# Nanobody substitutions at an interface with a Streptomyces cytochrome P450

Target, cytochrome P450 from Streptomyces (possibly a single domain): MPTTDMPLAPMSPDAAISAFSYLRAVQADDVEADREFASGEPRMPELLVDVVERIVVPVTALPGPEAGEPCADTFALEALGRVFVTSLRSWAQAGPDTAEGVARAVIDFAAQFLTEDHEDVADTLRQLEAVGVGQALDAHPAPATRTRCA

Starting nanobody, numbered sequentially along the chain: QVQLVETGGGLVQAGGSLRLSCVASGGTGSIIRLGWFRQAPGKERDFVAGIGVINGKTYYQDSVKGRFTISRDNAKNTVYLQMNSLKPEDTAVYYCKADKLGVDSGFGVDRVWGRGTLVTVSS

Modelled complex:
């Protein structure tokens, strides 16, 4: 496992929005939207891996609120998340046709780890998108306030 | 950069109630959990209550369950702590904490603390 002193760069806002739009289409079994998003973004499998690595895993591995710092359980969850990312990345490298399979794996992960029994995974995906876009906007702040159209 | 400001602290008699507020400002869109901690004089900072953004799940220290309630107003980026049936041992400085998706972290979560608000419960 390579060790780096540089942190992982957050996704651009456009990339995050695109990936989550695709996840919602797949979750809803919207075949037309699924095909439209997949044909319009040949890097979709890679974007989905980015979603998992930068957004889903950190949310899942968040230390218990009383801990304040990472603990043994936090490290174990983070390690399992990294294995999941590695597996998805290997799969995604097989090409754009893997997008739906990778997306369903991401959706199942969110359903199992982040969604309560009687709650809708679609709501979980919307909430993950909101915080992921928030992260992307923090990393790519808008230019100084200025109006470009009337 | 997220900033947290607590309000609502003060002096209250035992058995009384108090509501703390914490307003988050700055890049708040990436916050994934909000919570309250407290520190009594000469003691370490101790967890009180927390609320997750993703699923709204609430967490409570055992000694406050049934007496304290945490809640959040998404539209105002505000978290509240309703404290009922207050006891002298609840006397402490109460701090708001936010956990947010990090921009520079390999682990991916940054933590932000407020300045605190003093709660004194007289016997």
């Amino acid at each position: 496992m390579p060790t780096t002193d540089m942190p992982l760069a957050p996704m651009s806002p456009d990339a995050a929005i695109s990936a989550f739009s695709y996840l919602r289409a797949v979750q809803a079994d919207d075949v037309e939207a699924d095909r439209e998003f997949a044909s319009g973004e040949p890097r979709m499998p890679e974007l989905l891996v980015d979603v998992v690595e930068r957004i889903v895993v950190p949310v899942t591995a968040l230390p218990g609120p009383e801990a304040g710092e990472p603990c043994a359980d936090t490290f174990a969850l983070e390690a399992l998340g990294r294995v999941f990312v590695t597996s998805l990345r290997s799969w995604a490298q097989a090409g754009p046709d893997t997008a739906e399979g990778v997306a369903r794996a991401v959706i199942d992960f969110a359903a199992q780890f982040l969604t309560e029994d009687h709650e809708d995974v679609a709501d979980t995906l919307r909430q993950l998108e909101a915080v992921g876009v928030g992260q992307a906007l923090d990393a790519h702040p808008a230019p100084a306030t200025r109006t470009r159209c009337a | 950069q997220v900033q947290l400001v607590e309000t609502g602290g003060g002096l209250v008699q035992a058995g009384g109630s108090l509501r703390l507020s914490c307003v988050a400002s700055g890049g708040t869109g990436s916050i994934i959990r909000l919570g309250w901690f407290r520190q009594a004089p000469g003691k370490e900072r101790d967890f009180v209550a927390g609320i997750g953004v993703i699923n709204g799940k609430t967490y409570y220290q055992d000694s406050v369950k049934g007496r304290f309630t945490i809640s959040r107003d998404n539209a105002k980026n505000t978290v509240y702590l309703q404290m009922n049936s207050l006891k002298p041992e609840d006397t402490a400085v109460y701090y708001c904490k936010a956990d947010k998706l990090g921009v520079d972290s390999g682990f991916g979560v940054d933590r932000v603390w407020g300045r605190g608000t003093l709660v004194t419960v007289s016997s």

All structures and binding outcomes here come from prediction, not measurement.

## The interface rim and target Asp138

Proline in place of Asn55, in the binder's CDR2, is predicted to leave the interaction essentially unchanged. Asparagine only grazes target Leu114 and Gln127, and proline is similarly distant from Leu114 and Glu116, so there appears to be little to lose. The starting nanobody remains the current lead.

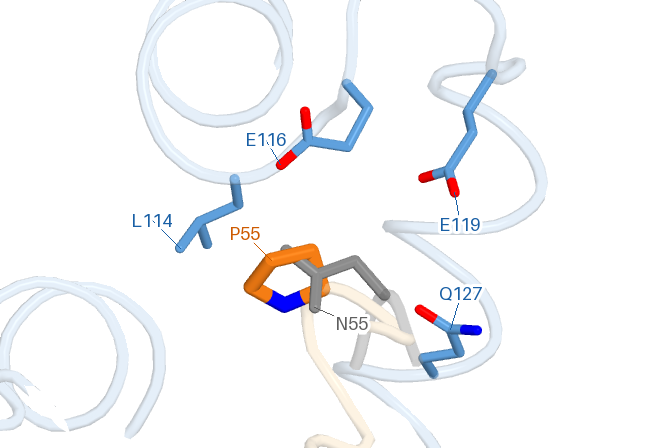
Proline in place of Asn55 near target Leu114, Glu116 and Gln127, with the old side chain gray, the new one orange and target residues blue. Each close-up shows one of several predicted models, with close polar atoms joined by dashes; a bond that most other predictions lack is treated as absent in the text.

The design bearing histidine in place of Ser30 (CDR1) and methionine in place of Leu101 (CDR3) is predicted to bind less well than the current lead. Histidine keeps serine's hydrogen bond to target Asp138. Methionine retains leucine's contacts with target Pro58, Val131 and Gln135 but loses Ile55. The binder also shifts, drawing its Ile32 and Arg33 off target Leu62. Either substitution could be responsible.

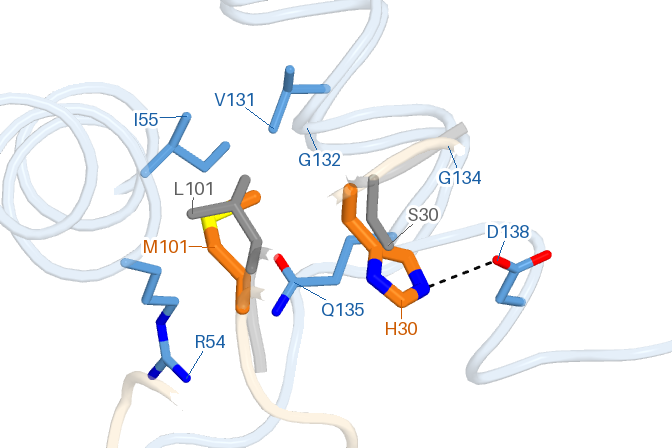
Histidine in place of Ser30 and methionine in place of Leu101, with target Ile55, Val131, Gln135 and Asp138.

With glutamine in place of Ser30 and histidine in place of Arg111 (CDR3), the complex is predicted to form far less readily. No reliable binding arrangement emerges. Arg111 lies only loosely against target residues 68–70, whereas Ser30 bonds to Asp138. A longer side chain may fit poorly at position 30, although the two effects cannot be separated.

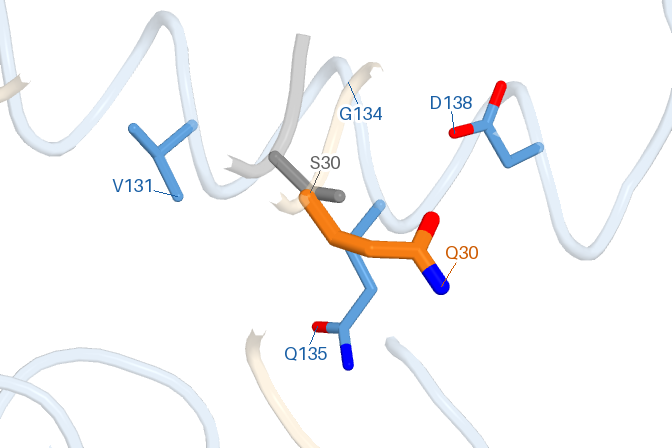
Glutamine in place of Ser30, with target Gly134, Gln135 and Asp138.

## Target Leu62 and the patch around Val131

The design with isoleucine in place of Asp99 and glutamine in place of Ser105, both in CDR3, looks computationally like neither a better nor a worse binder. Isoleucine rests on target Leu62 as aspartate does, with no evident benefit from the closer hydrophobic match. Serine skims target Pro7, and glutamine finds no lasting partner. Neither substitution is kept.

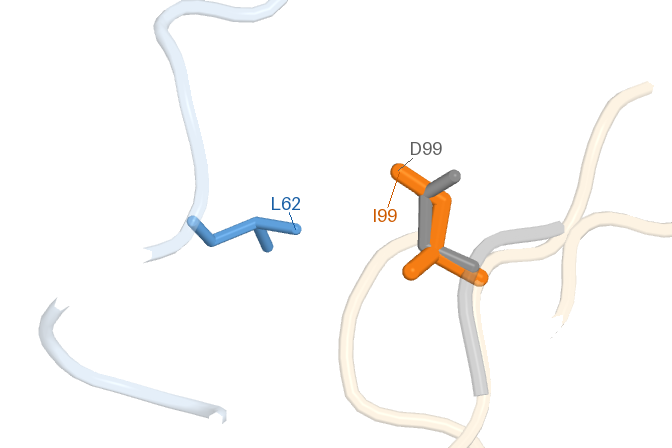
Isoleucine in place of Asp99, beside target Leu62.

Introduced together, alanine in place of Arg33 (CDR1) and serine in place of Asn55 (CDR2) lower the predicted affinity. Arginine lies across target Leu62 and Pro65 and hydrogen-bonds to the Pro63 backbone, while alanine scarcely reaches this loop. Serine adds contact with target Leu114, so shortening residue 33 is the likelier cause.

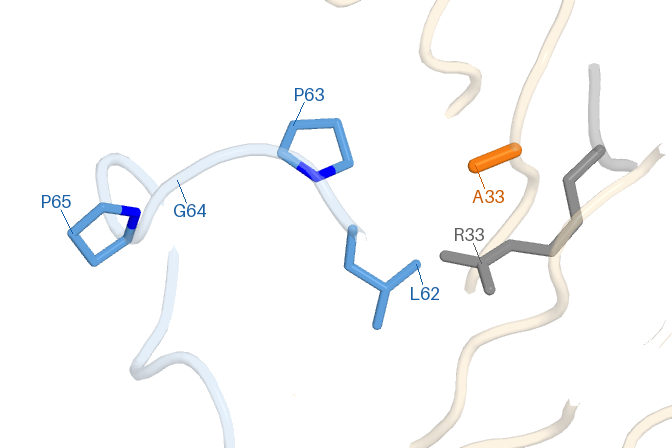
Alanine in place of Arg33, beside target Leu62, Pro63 and Pro65.

Asparagine in place of Ser30 with phenylalanine in place of Gly108 (CDR3): a much worse binder by prediction. The design cannot be placed with confidence. Gly108 sits just off target Pro58, where a ring might crowd the interface or distort the binder's loop. Asparagine might also disturb the bond to target Asp138.

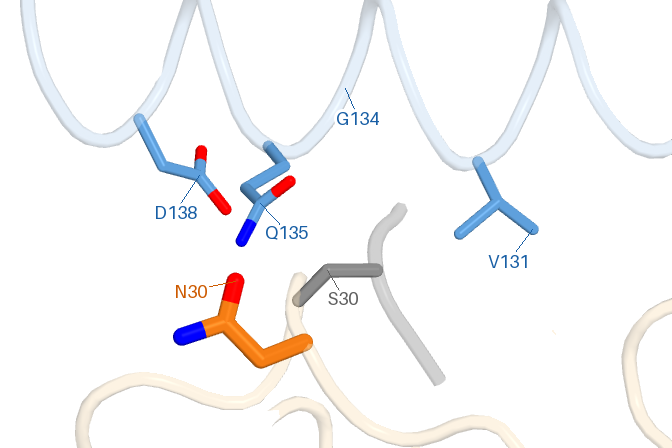
Asparagine in place of Ser30, with target Gly134, Gln135 and Asp138.

Phenylalanine in place of Gly29 (CDR1), combined with aspartate in place of Leu101, greatly weakens the modelled interaction. No dependable complex is obtained. Leu101 sits among target Ile55, Pro58, Val131 and Gln135, a mostly nonpolar site where burying a carboxylate should be costly. The ring replacing Gly29, near target Ala130, Val131 and Gly134, may contribute too.

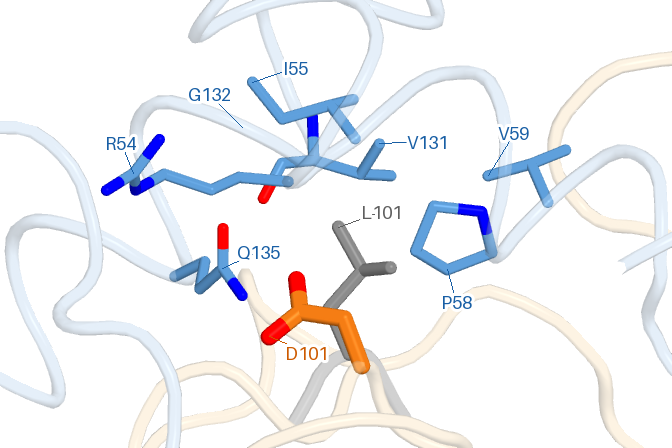
Aspartate in place of Leu101, laid onto the earlier design's pose among target Ile55, Pro58, Val131 and Gln135.

The binder bearing alanine in place of Arg33 and tyrosine in place of Val103 (CDR3) is expected to hold the target less well than the current lead. Tyrosine keeps valine's contacts with target Pro10 and Ala139, while alanine again gives up the packing and hydrogen bond on the Leu62 loop. This recurring loss points to position 33, though alanine is not tested alone.

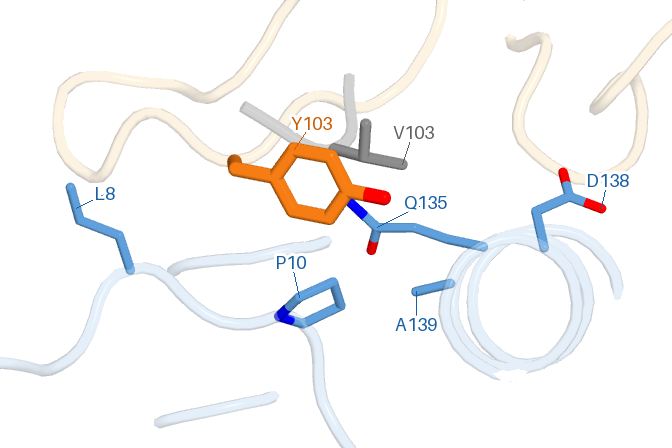
Tyrosine in place of Val103, with target Pro10, Asp138 and Ala139.

With lysine in place of Leu101 as the only substitution, the complex is predicted to form far less readily. The binder finds no convincing position on the target. The patch formed by target Ile55, Pro58 and Val131 probably suits a compact, branched hydrocarbon and cannot compensate for burying a charged amine.

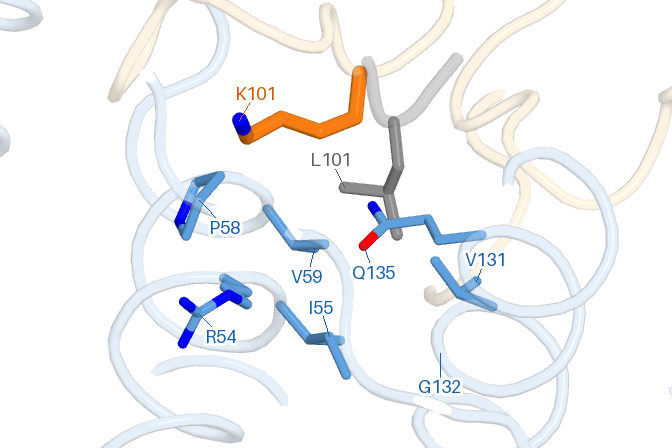
Lysine in place of Leu101, among target Ile55, Pro58, Val131 and Gln135.

## CDR3 and the start of CDR1

The design with isoleucine in place of Val103 and proline in place of Gly106 looks like a better binder in the prediction. Isoleucine preserves the contacts with target Pro10 and Ala139. Glycine's backbone hydrogen bond to target Arg82 gives way to proline packing against Leu8 and Glu53. Next door, binder Phe107 leaves target Glu78, settles on Glu53 and Val85, and forms a backbone-to-backbone hydrogen bond with Glu53. This reseating of CDR3 may explain the gain, but neither substitution can be credited alone. Both enter the current lead.

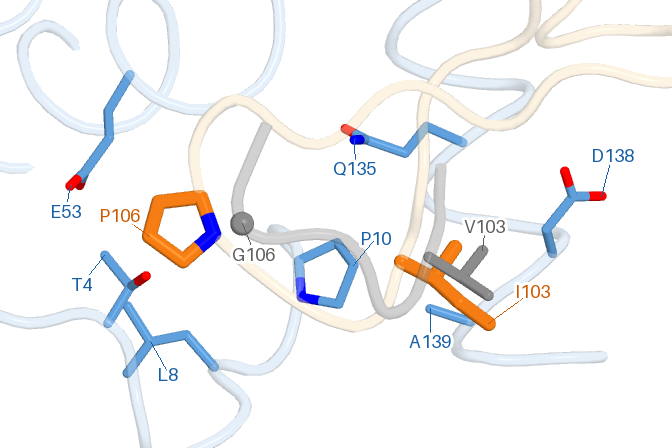
Isoleucine in place of Val103 and proline in place of Gly106, with target Leu8, Pro10, Glu53 and Ala139.

Introduced into this lead, asparagine in place of Gly29 reduces the predicted affinity. It presses against target Gly134, which glycine only brushes, so the contacts do not explain the decline. CDR1 may need glycine's small size or backbone freedom here.

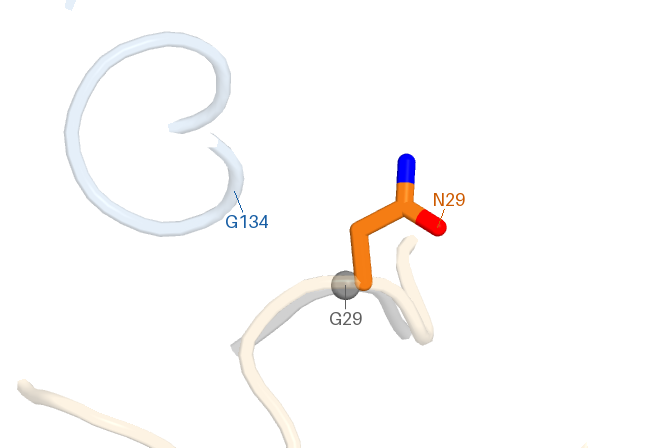
Asparagine in place of Gly29, beside target Gly134.

Leucine in place of Ser105: no appreciable change in predicted binding. Neither side chain makes persistent contact with the target, so the added hydrophobic surface presumably has nothing to cover. Serine stays.

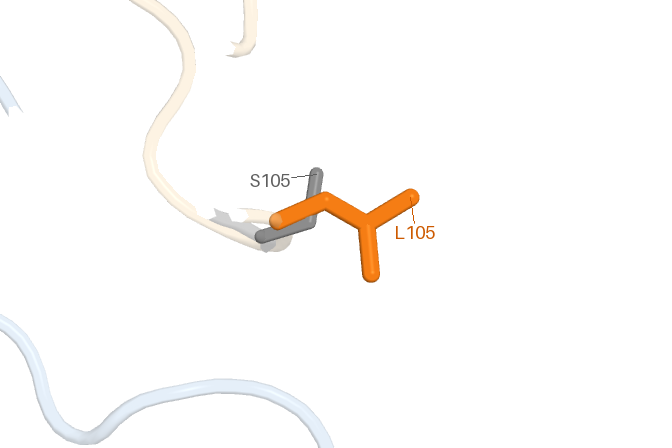
Leucine in place of Ser105, with no target residue close enough to be drawn.

Phenylalanine in place of Gly29, together with tyrosine in place of Ser30, sharply weakens the modelled interaction. Tyrosine still hydrogen-bonds to target Asp138, and phenylalanine makes only glancing contact with Val131 and Gly134. However, the binder shifts, and its Ile32 loses target Leu62 and Val131. The added bulk plausibly levers CDR1 away from its hydrophobic contacts.

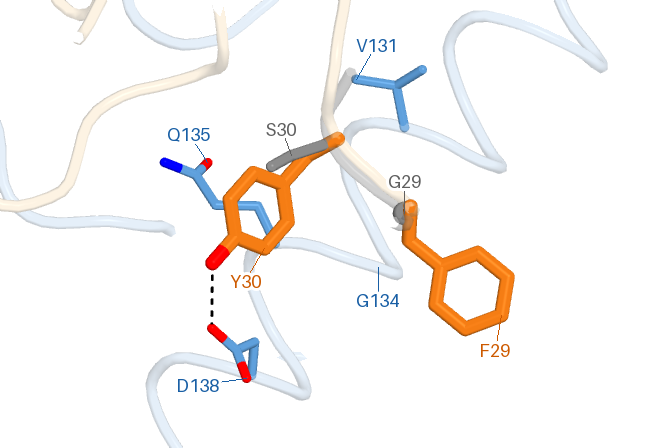
Phenylalanine in place of Gly29 and tyrosine in place of Ser30, with target Val131, Gly134 and Asp138.

The binder bearing tyrosine in place of Leu101 is predicted to bind far worse than the current lead. It adopts no credible bound pose. Since tyrosine is uncharged, the site between target Ile55, Pro58 and Val131 seems selective for size and shape as well as polarity.

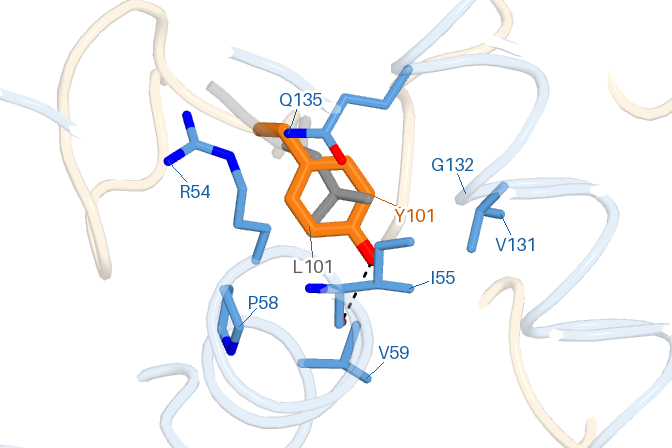
Tyrosine in place of Leu101, among target Ile55, Pro58, Val131 and Gln135.

## The target's Leu62–Pro63 loop and Glu53

With phenylalanine in place of Arg33, the complex is predicted to form more readily. Arginine's hydrogen bond to the target Pro63 backbone is lost, but the ring covers both Leu62 and Pro63. Binder Tyr59 also reaches Pro63, and binder Phe37 and Lys97 engage target Glu66, although the salt bridge from binder Lys57 to target Glu116 breaks. Read alongside the alanine designs, this suggests that covering the nonpolar loop matters more than hydrogen-bonding to it. Phe33 joins the current lead.

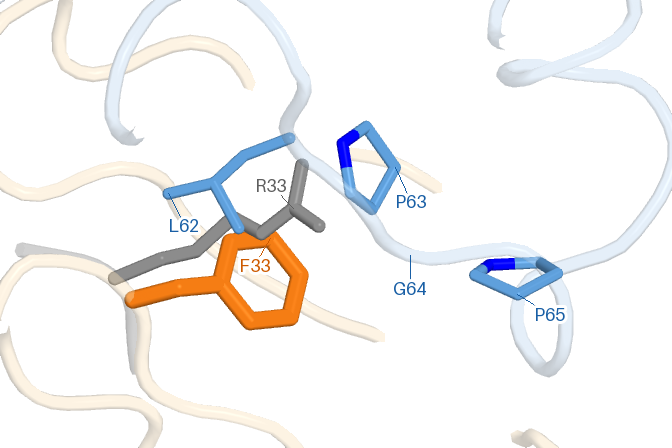
Phenylalanine in place of Arg33, beside target Leu62 and Pro63.

The design with tryptophan in place of Tyr59 (CDR2) looks like a stronger binder in the model. Tyrosine contacts only target Pro63, whereas the larger indole spans Leu62 too, probably burying more of the same nonpolar surface. Binder Asn55 gains hydrogen bonds to target Leu114, Thr124 and Gln127, while binder Arg111 loses a salt bridge to Glu66. Trp59 is carried forward.

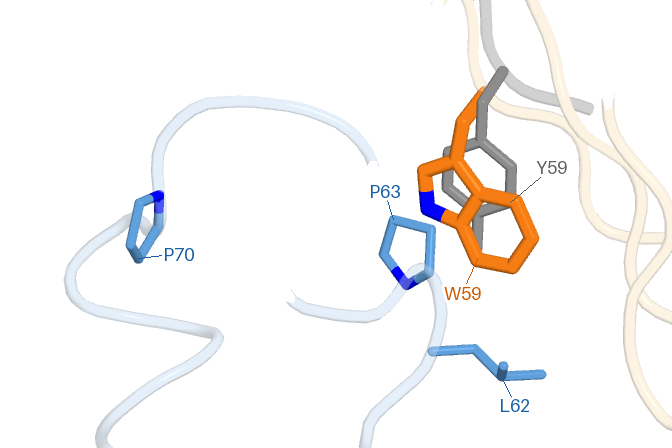
Tryptophan in place of Tyr59, with target Leu62, Pro63 and Pro70.

Introduced into the current lead, serine in place of Pro106 roughly conserves the predicted affinity. Serine keeps the contact with target Glu53 and adds a hydrogen bond to it, while binder Ile103 loses target Pro10. Proline's rigidity therefore seems dispensable, though the lead retains it.

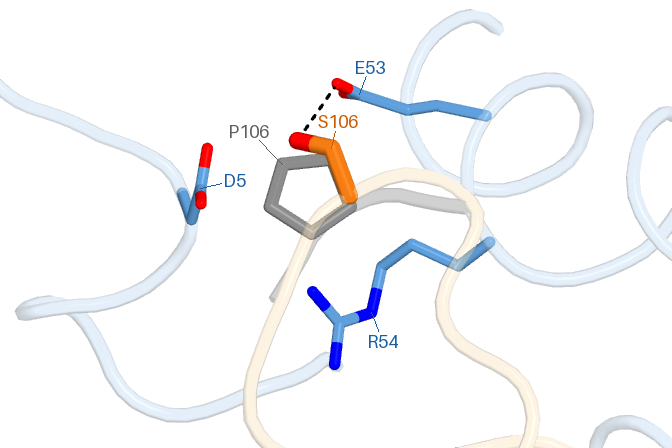
Serine in place of Pro106, with target Glu53 and Arg54.

## The interface as a whole

The best design carries Phe33, Trp59, Ile103 and Pro106. It is predicted to bind far better than the starting nanobody, with a confidently modelled interface.

Its sequence: QVQLVETGGGLVQAGGSLRLSCVASGGTGSIIFLGWFRQAPGKERDFVAGIGVINGKTWYQDSVKGRFTISRDNAKNTVYLQMNSLKPEDTAVYYCKADKLGIDSPFGVDRVWGRGTLVTVSS

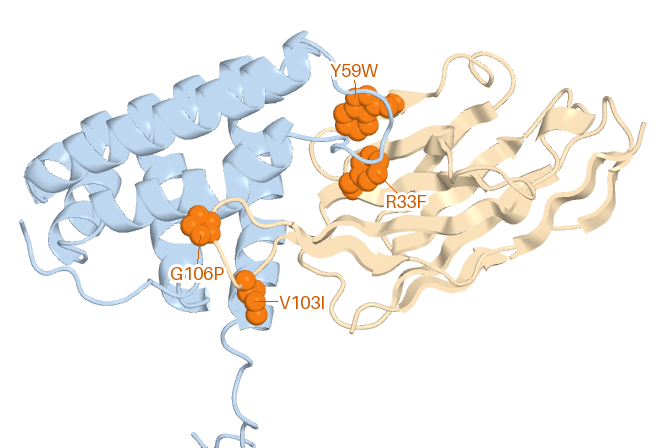
The whole final complex, with the target pale blue, the binder pale orange and side chains that differ from the start as orange spheres.

The predictions favor a hydrophobic center. Binder Leu101 fits among target Ile55, Pro58 and Val131, with binder Ile32 and Ile54 also covering Val59 and Val131. Aromatic rings at binder positions 33 and 59 suit target Leu62 and Pro63. In CDR3, the favored design rests Ile103 on target Pro10 and Ala139 and Phe107 on Val57, Arg82 and Val85, with either proline or serine at position 106 beside Glu53.

Polar contacts surround this center: binder Ser30 and Lys100 pair with target Asp138, Asn55 with Glu119, Thr124 and Gln127, and Lys57 with Glu116. Binder position 105 appears tolerant but offers no gain.

The predictions argue against a charged or bulky aromatic side chain at binder position 101 and against replacing Gly29. They also disfavor enlarging Ser30 or trimming position 33 to alanine, although those changes are tested only alongside others.